Editing an antibody against a bacterial DNA glycosylase

The starting design is an antibody Fv that sits on a putative bacterial 3-methyladenine DNA glycosylase, with both its heavy chain (HC) and its light chain (LC) touching the target. Every structure and binding outcome here is a computer prediction, not a measurement.

Target sequence: MAAIRRTDLARSASVVAPWLLNKLLVSTVDGRTVAGRIAEVEAYEQDDPASHTFGGRTARNEVMFGRAGHLYVYLSYGIHFCANVVTGPEGSGEAVLIRSVAIESGLDDAAARRGDRPRRELSNGPGKLCQAFGVGLPHDGADLLAGGPVRLLDDGVAPPPHPLVGPRIGISKGVDTPWRFRVPAEGPTT

Starting design: VH: EVQLVESGGGLVQPGGSLRLSCAASGFNFSDEAMHWVRQATGKGLEWVSGIDPEDDTYYPDSVKGRFTISRENAKNSLYLQMNSLRAGDTAVYYCARIYMYSRYEAFGFDVWGQGTTVTVSS VL: DIQMTQSPSTLSASVGDRVTITCRASQSVKDYLAWYQQKPGKAPKLLIYKDSTLFSGVPSRFSGSGSGTEFTLTISSLQPDDFATYYCKQDYDMPTFGQGTKVEIK

Co-folded model of the target and the binder:
């Protein structure tokens, strides 16, 4: 298993996003291990009107301006969390939203957290995957590369050479920017 | 002008089922996250379910596995299917809309219905 | 699961009094806190969100303060319309409410 370097993540969000496809997200929150492959992501950069950081630094978004490889977590719709991998150089408000993860281990624990939903519905949305992995606001600012309860790992499975690319979901500005990337349904790897 | 109206409350025996409805008007229902909040007589408020515009659903442990929230956007309607009812589920049930600056910054429940009463009694 | 504890449970006051209600969270909720007013037989009304921001149409005698684990709702000069039950609610995780504070006529 190769280590993900902070310099891999310190690139622009639009470059890092497709590179994160097929990387492993691993959680040990509450002593329960859940792991899976990142299957859908969205990029947000500071000069992008859809980004939380377009209007500058605030108390709620300051994690996005920190070191690459930290997790930025926010509450969406007042009911679920969205988890983002901070990217770009420190001081740049950029991140990649994780929208979907294909769980490979810890399915029983993920299902218990998700109220025993079918496997295909455990983690195929940003709020769903956060619930399945036990990720919430207490994990805002966590270093994904420092061996903590939420980690980003590379086991050698490459990003797809031709990801599905399209516009982002659930935004009202920058609606045409093609910064949503997905693993194709027929096969996530080579 | 923005309005939520609950219906479907009533008397039901323990172990029974009941389906609540909430009719919405005056706003674009399909874009909003919607919630159910209950209150036992003379008691405090308890959040019991939420649904986002992508139809993903969330529940506290007290009702998980027994209650199911759903929506029909074409009818501007929110539902709560309540199964395996217990005496502790006796309450007024409100539907509520969350006030949001954006999907990413919710502020609180700004619109509530009048409530519908569910009584679980043998 | 984040528990919200309000104090006092009941408070007697006269018109014109300054009223203070506190809400404590079992862990930090940052500024993810709202206050609601509820009168008997009615649905709650949103008063304050984001800790200290007044909701549209709420009189300026209401104010919120605090952060993290301790929050305060203040009514600077109690009016007859203010006799009600008040709830805090956190949205840092799945929503939970305080148990309520009833403000009664002395």

Residues are numbered sequentially along each chain, not by an antibody scheme. Those marked HC or LC are the binder's, and the rest are the target's.

HC Ala33, Asp52, Pro53, Met100, Arg103 and Ala106 gather around Tyr77, on a target loop. Nearby, HC Tyr58 lies against Ile79 and His80, and HC Tyr104 against His52 and Tyr74. Salt bridges join HC Glu54 to Arg99, LC Asp31 to Arg60 and LC Lys30 to Asp140, while LC Tyr32 and Tyr92 rest on Leu137. This design is the first baseline. Each mutant is made from the current baseline and replaces it only if predicted to bind better.

We begin with HC Y104D, in CDR-H3, and predicted binding goes up. The tyrosine leans on the target's His52 and Tyr74. The aspartate hydrogen-bonds to both of them and to Ser76, and its backbone pairs with that of Tyr77. Next door, HC Arg103 gains contacts with Tyr44 and Tyr74. A short carboxylate is a good hydrogen-bond acceptor, and it probably suits this cluster of polar side chains better than a bulky ring does. The mutant becomes the baseline.

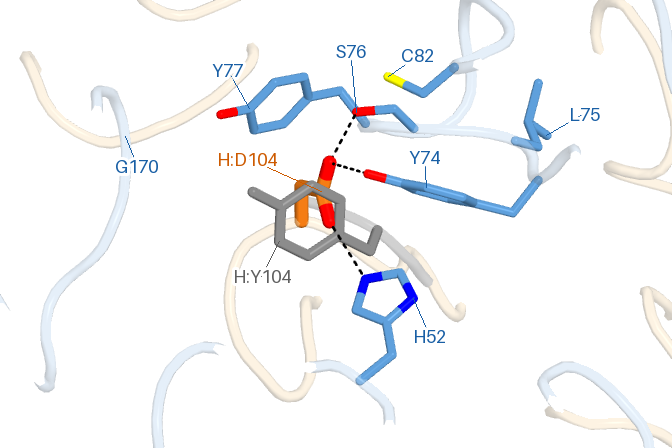
HC Y104D with the target's His52, Tyr74, Ser76 and Tyr77, showing the old side chain in gray, the new one in orange and target residues in blue. The close-ups each come from a single predicted structure, whose polar contacts are dashed; the text counts only contacts that most of the models share.

For this binder, HC A33I is predicted to hinder binding severely. The alanine, in CDR-H1, sits against the target's Tyr77. With isoleucine the complex cannot be placed reliably, so there are no new contacts to read. A branched side chain may be too large for the crowded space around that ring, though this is only a guess. The alanine stays.

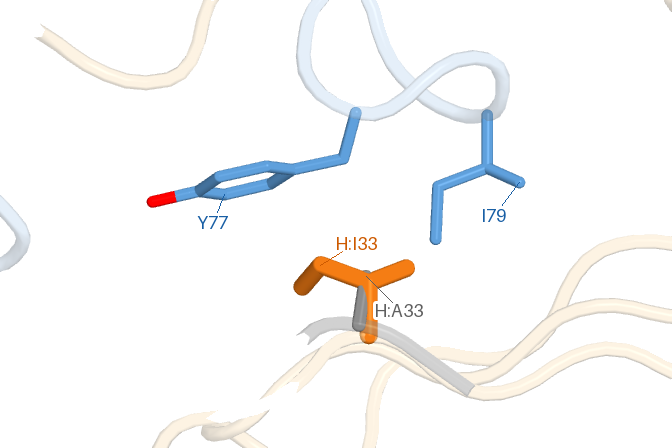
HC A33I with the target's Tyr77 and Ile79.

Put simply, HC F107D is expected to make this binder stick to the target more tightly. In the baseline, this CDR-H3 phenylalanine lies against Arg60, on a target helix, and the aspartate forms a salt bridge there instead. HC Tyr101 and LC Lys50 also reach Arg60, while HC Glu105 and Ala106 let go of it. An aromatic ring can pair with arginine, but an opposite charge appears to serve better here. The edit is carried forward.

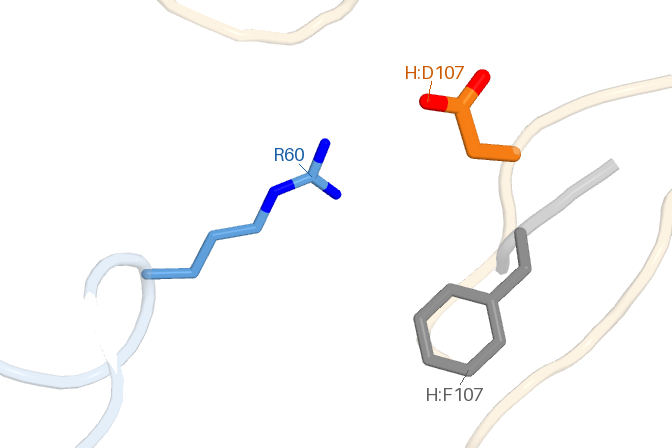
HC F107D with the target's Arg60.

Note on HC D104Y: predicted binding goes down. The restored tyrosine settles against Ala50, Ser51 and His52 and bonds to the Ala50 backbone, giving up the aspartate's hydrogen bonds to His52, Tyr74, Ser76 and Tyr77. HC Arg103 also loses its hold on Tyr44 and His52, which suggests that position 104 helps to position its neighbour. The baseline keeps aspartate.

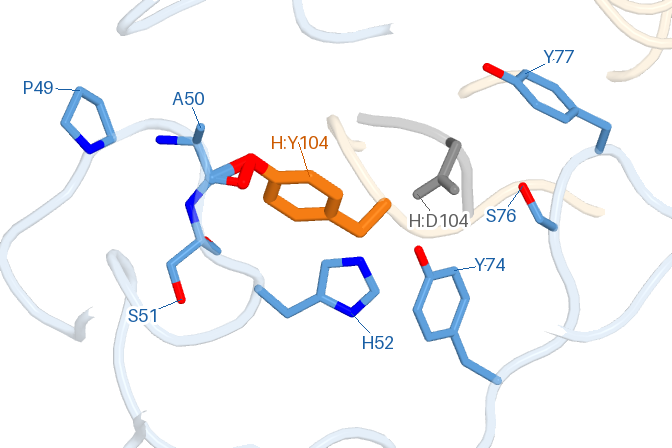
HC D104Y with the target's Ala50, Ser51, His52, Tyr74, Ser76 and Tyr77.

In the model, HC E54P hinders this binder greatly. The CDR-H2 glutamate makes a salt bridge with the target's Arg99 and touches Ile169, whereas the proline keeps no lasting contact. Losing the charge pair is a likely cause. Proline also restricts the backbone, here directly after HC Pro53, and this mutant cannot separate the two effects. The edit is dropped.

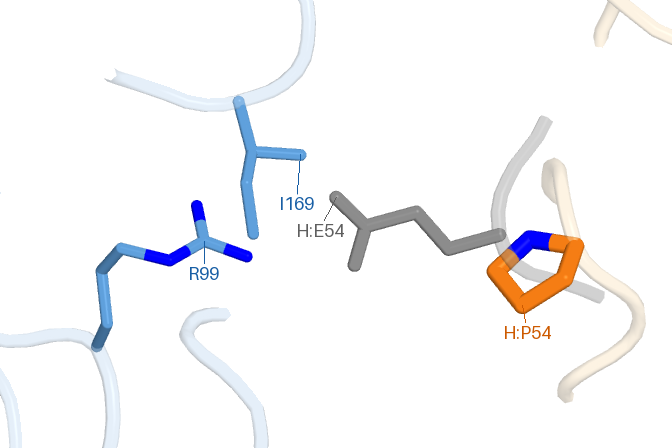
HC E54P with the target's Arg99 and Ile169.

With LC Y32S, the binder is predicted to stick about as tightly as before. The CDR-L1 tyrosine covers Arg60 and Leu137, and the much smaller serine hydrogen-bonds to Arg60 instead. Elsewhere, HC Asp56 gains a salt bridge with Arg114, while HC Tyr101 loses its bond to Arg60 and HC Ala106 leaves Tyr77. The gains and losses seem to cancel, so the baseline is unchanged.

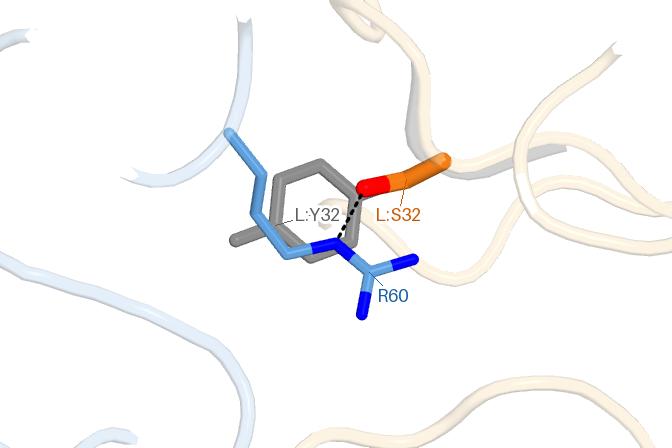
LC Y32S with the target's Arg60, the old binder laid onto the new pose.

Note on HC P53I, D56N and D104N, made together: computed binding goes down. HC Ile53 touches Tyr77 as the proline does. HC Asn56 stays against Lys128 but trades the salt bridge for a hydrogen bond to Arg114. HC Asn104 only grazes the residues to which the aspartate bonds. Asparagine is close to aspartate in size, so the charge at 104 may matter as well as the fit, but the loss cannot be assigned to any one edit. None is kept.

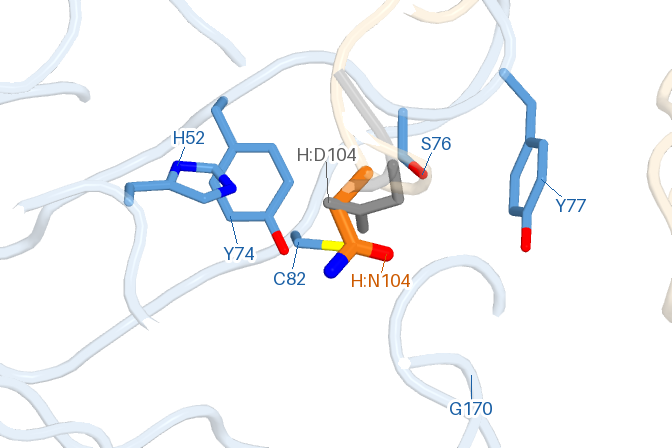
HC D104N with the target's His52, Tyr74, Ser76 and Tyr77.

For this binder, HC D52N is predicted to help binding. Both the old and the new CDR-H2 side chain lie against Tyr77 and hydrogen-bond to His80, although the asparagine has less other contact with that histidine. Farther off, HC Arg103 gains a bond to the Ala50 backbone and LC Tyr92 one to the Leu137 backbone. The local contacts do not explain the gain. They do suggest that a neutral amide is enough to hold His80. This mutant is the new baseline.

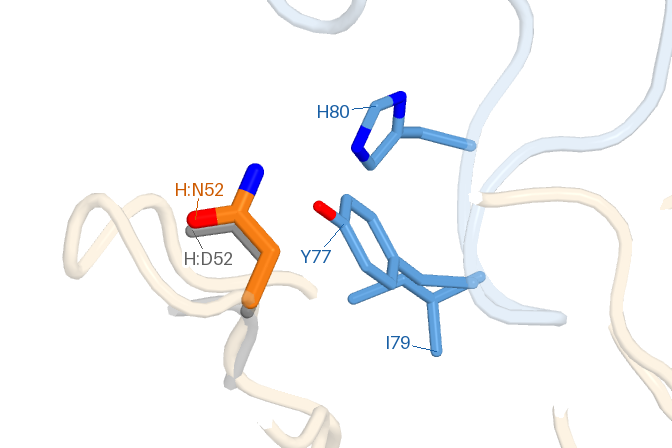
HC D52N with the target's Tyr77, Ile79 and His80.

The combination of HC D104G, LC D31I and LC D91E is expected to make the binder stick less tightly. HC Gly104 keeps backbone bonds to Ser76 and Tyr77 but has no side chain to offer His52 or Tyr74. LC Ile31 loses the salt bridge to Arg60 and finds no regular partner. LC Glu91, in CDR-L3, only brushes Leu75, on which the aspartate rests. Each edit gives something up, so any of them could contribute, and all are discarded.

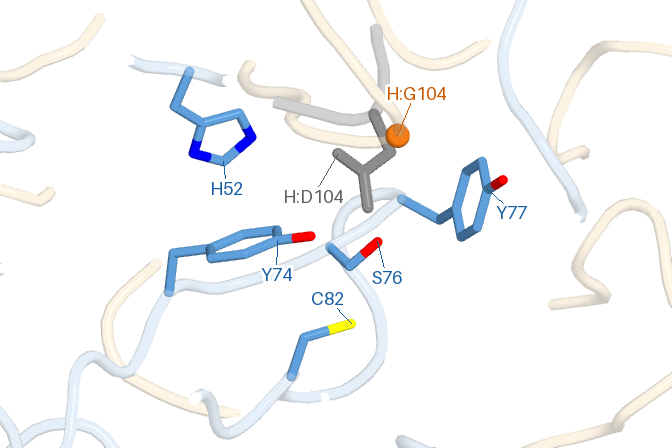
HC D104G with the target's His52, Tyr74, Ser76 and Tyr77.

Note on HC D56K, D104F and E105L together: predicted binding goes down sharply. In the baseline, HC Asp56 pairs with Lys128, HC Asp104 holds its polar cluster and HC Glu105 touches His52. The mutant yields no trustworthy arrangement on the target. It removes three negative charges and puts a lysine where the target presents its own, so poor charge matching is plausible, but no contacts confirm it. The baseline stands.

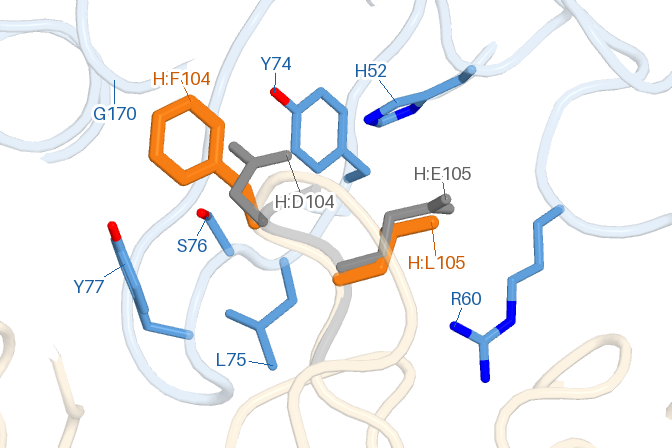
HC D104F and E105L with the target's His52, Arg60, Tyr74, Ser76 and Tyr77.

For the baseline that now carries HC Asn52, HC D104Y is predicted to hinder binding. The tyrosine touches only His52 and bonds to its backbone, in place of the aspartate's wider network. HC Arg103 loses its hydrogen bonds to Ala50, His52 and Tyr74, so the ring again seems to unsettle its neighbour. Aspartate is retained.

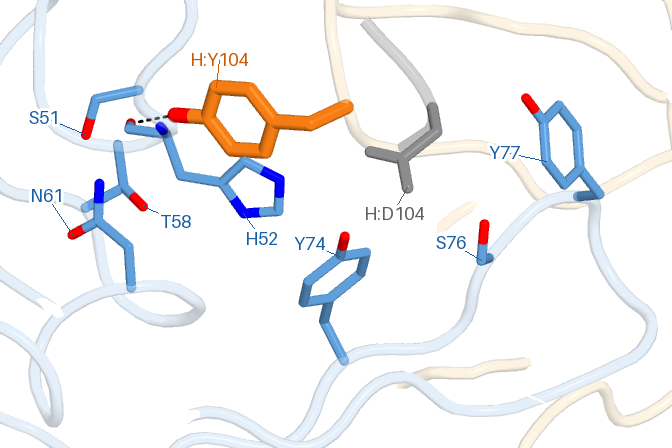
HC D104Y with the target's His52, Tyr74, Ser76 and Tyr77.

Put simply, HC R103V makes the modelled binder stick less tightly. The CDR-H3 arginine hydrogen-bonds to Tyr44, His52, Tyr74 and the Ala50 backbone, and lies along Ile171. The valine makes only faint contact with Pro49 and Ala50. It is short and has no side-chain donors, which probably explains the loss at a site where arginine reaches several acceptors at once. The arginine stays.

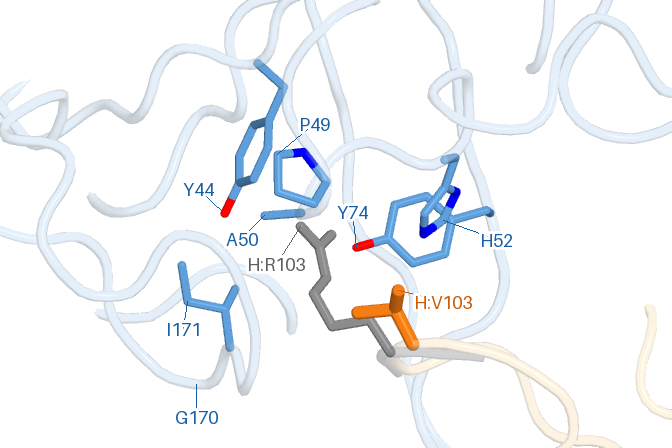
HC R103V with the target's Tyr44, Pro49, Ala50, His52, Tyr74 and Ile171.

Note on HC I98V with LC K30R and LC D91Q: predicted binding goes up. HC Val98 keeps the isoleucine's contact with Tyr77 but not with Gly78. LC Gln91 touches Gly78 while remaining on Leu75. LC Arg30 forms a salt bridge with Asp140, which the baseline's lysine hardly reaches, and HC Thr57 gains hydrogen bonds to Arg117. Arginine's reach and broad charged tip could suit Asp140, but no mutant isolates the cause. All three edits enter the baseline.

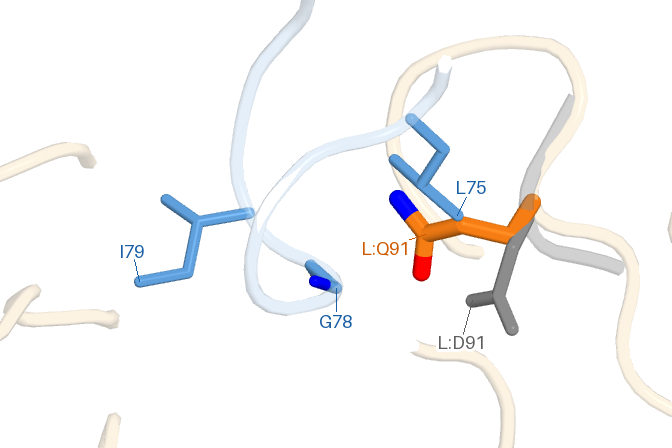
LC D91Q with the target's Leu75, Gly78 and Ile79.

For this updated binder, HC D104Y is computed to hinder binding. The tyrosine leans on His52 and Tyr74, as in the starting design, without the aspartate's hydrogen bonds. HC His35 loses its bond to the Tyr77 backbone, and HC Thr57 releases Arg117. Contact from the ring apparently cannot replace the polar network, and the edit is not kept.

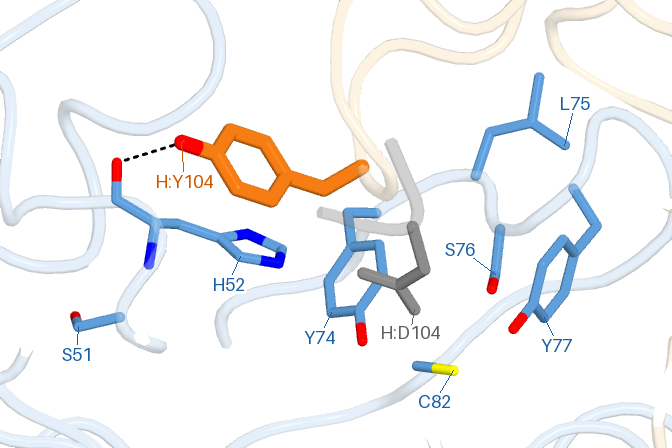
HC D104Y with the target's His52, Tyr74, Ser76 and Tyr77.

With HC Y58F, the binder is expected to stick much as before. The CDR-H2 ring still covers Ile79, His80 and Gly127, but the hydrogen bond to the Lys128 backbone and the contact with Gln131 are gone. The hydroxyl therefore seems to add little. With no gain, the baseline keeps tyrosine.

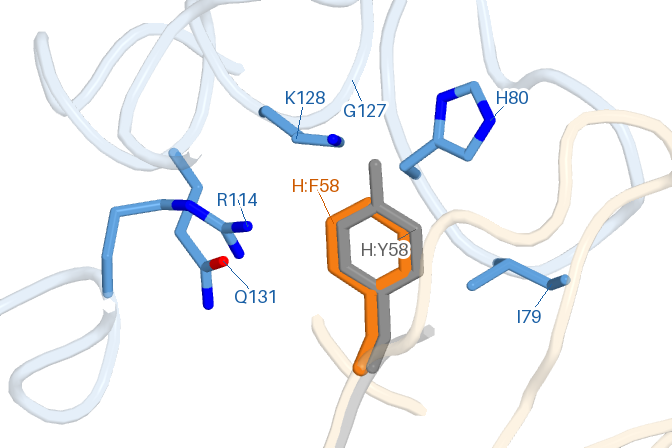
HC Y58F with the target's Ile79, His80, Gly127, Lys128 and Gln131.

The best design carries HC D52N, I98V, Y104D and F107D, with LC K30R and D91Q. It is predicted to bind far better than the starting design, and its interface is modelled with confidence.

Final design: VH: EVQLVESGGGLVQPGGSLRLSCAASGFNFSDEAMHWVRQATGKGLEWVSGINPEDDTYYPDSVKGRFTISRENAKNSLYLQMNSLRAGDTAVYYCARVYMYSRDEADGFDVWGQGTTVTVSS VL: DIQMTQSPSTLSASVGDRVTITCRASQSVRDYLAWYQQKPGKAPKLLIYKDSTLFSGVPSRFSGSGSGTEFTLTISSLQPDDFATYYCKQQYDMPTFGQGTKVEIK

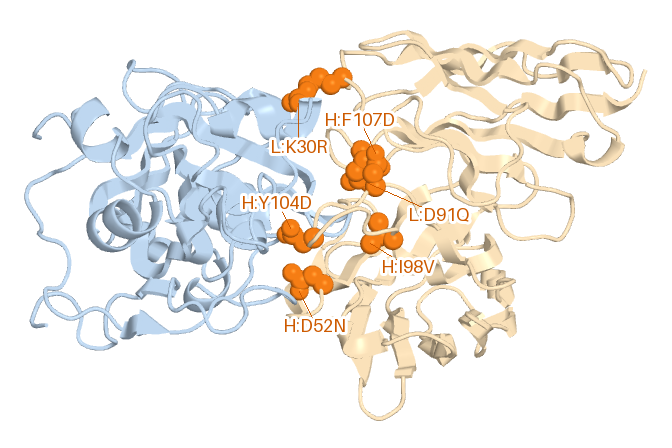
The whole final complex, with the target in pale blue, the binder in pale orange and side chains that differ from the start as orange spheres.

Against this target, the predictions favor a close fit around Tyr77, supported by well-placed polar and charged groups. The clearest preference is for aspartate at HC 104, bonding to His52, Tyr74 and Ser76, beside a long arginine at HC 103 that reaches Tyr44. They also favor acidic side chains facing the target's arginines, with aspartate at HC 107 for Arg60 and glutamate at HC 54 for Arg99. At HC 52, neutral asparagine is preferred to aspartate for His80.

The acids at HC 56 and LC 31, facing Lys128 and Arg60, look worth keeping, as do LC Arg30 opposite Asp140, HC Val98 and LC Gln91, although all were changed only in combination. LC 32 tolerates serine, and HC 58 tolerates a ring without its hydroxyl. The predictions argue against tyrosine at HC 104, a short hydrophobic residue at HC 103, proline at HC 54, and enlarging the small HC Ala33 to isoleucine beside Tyr77.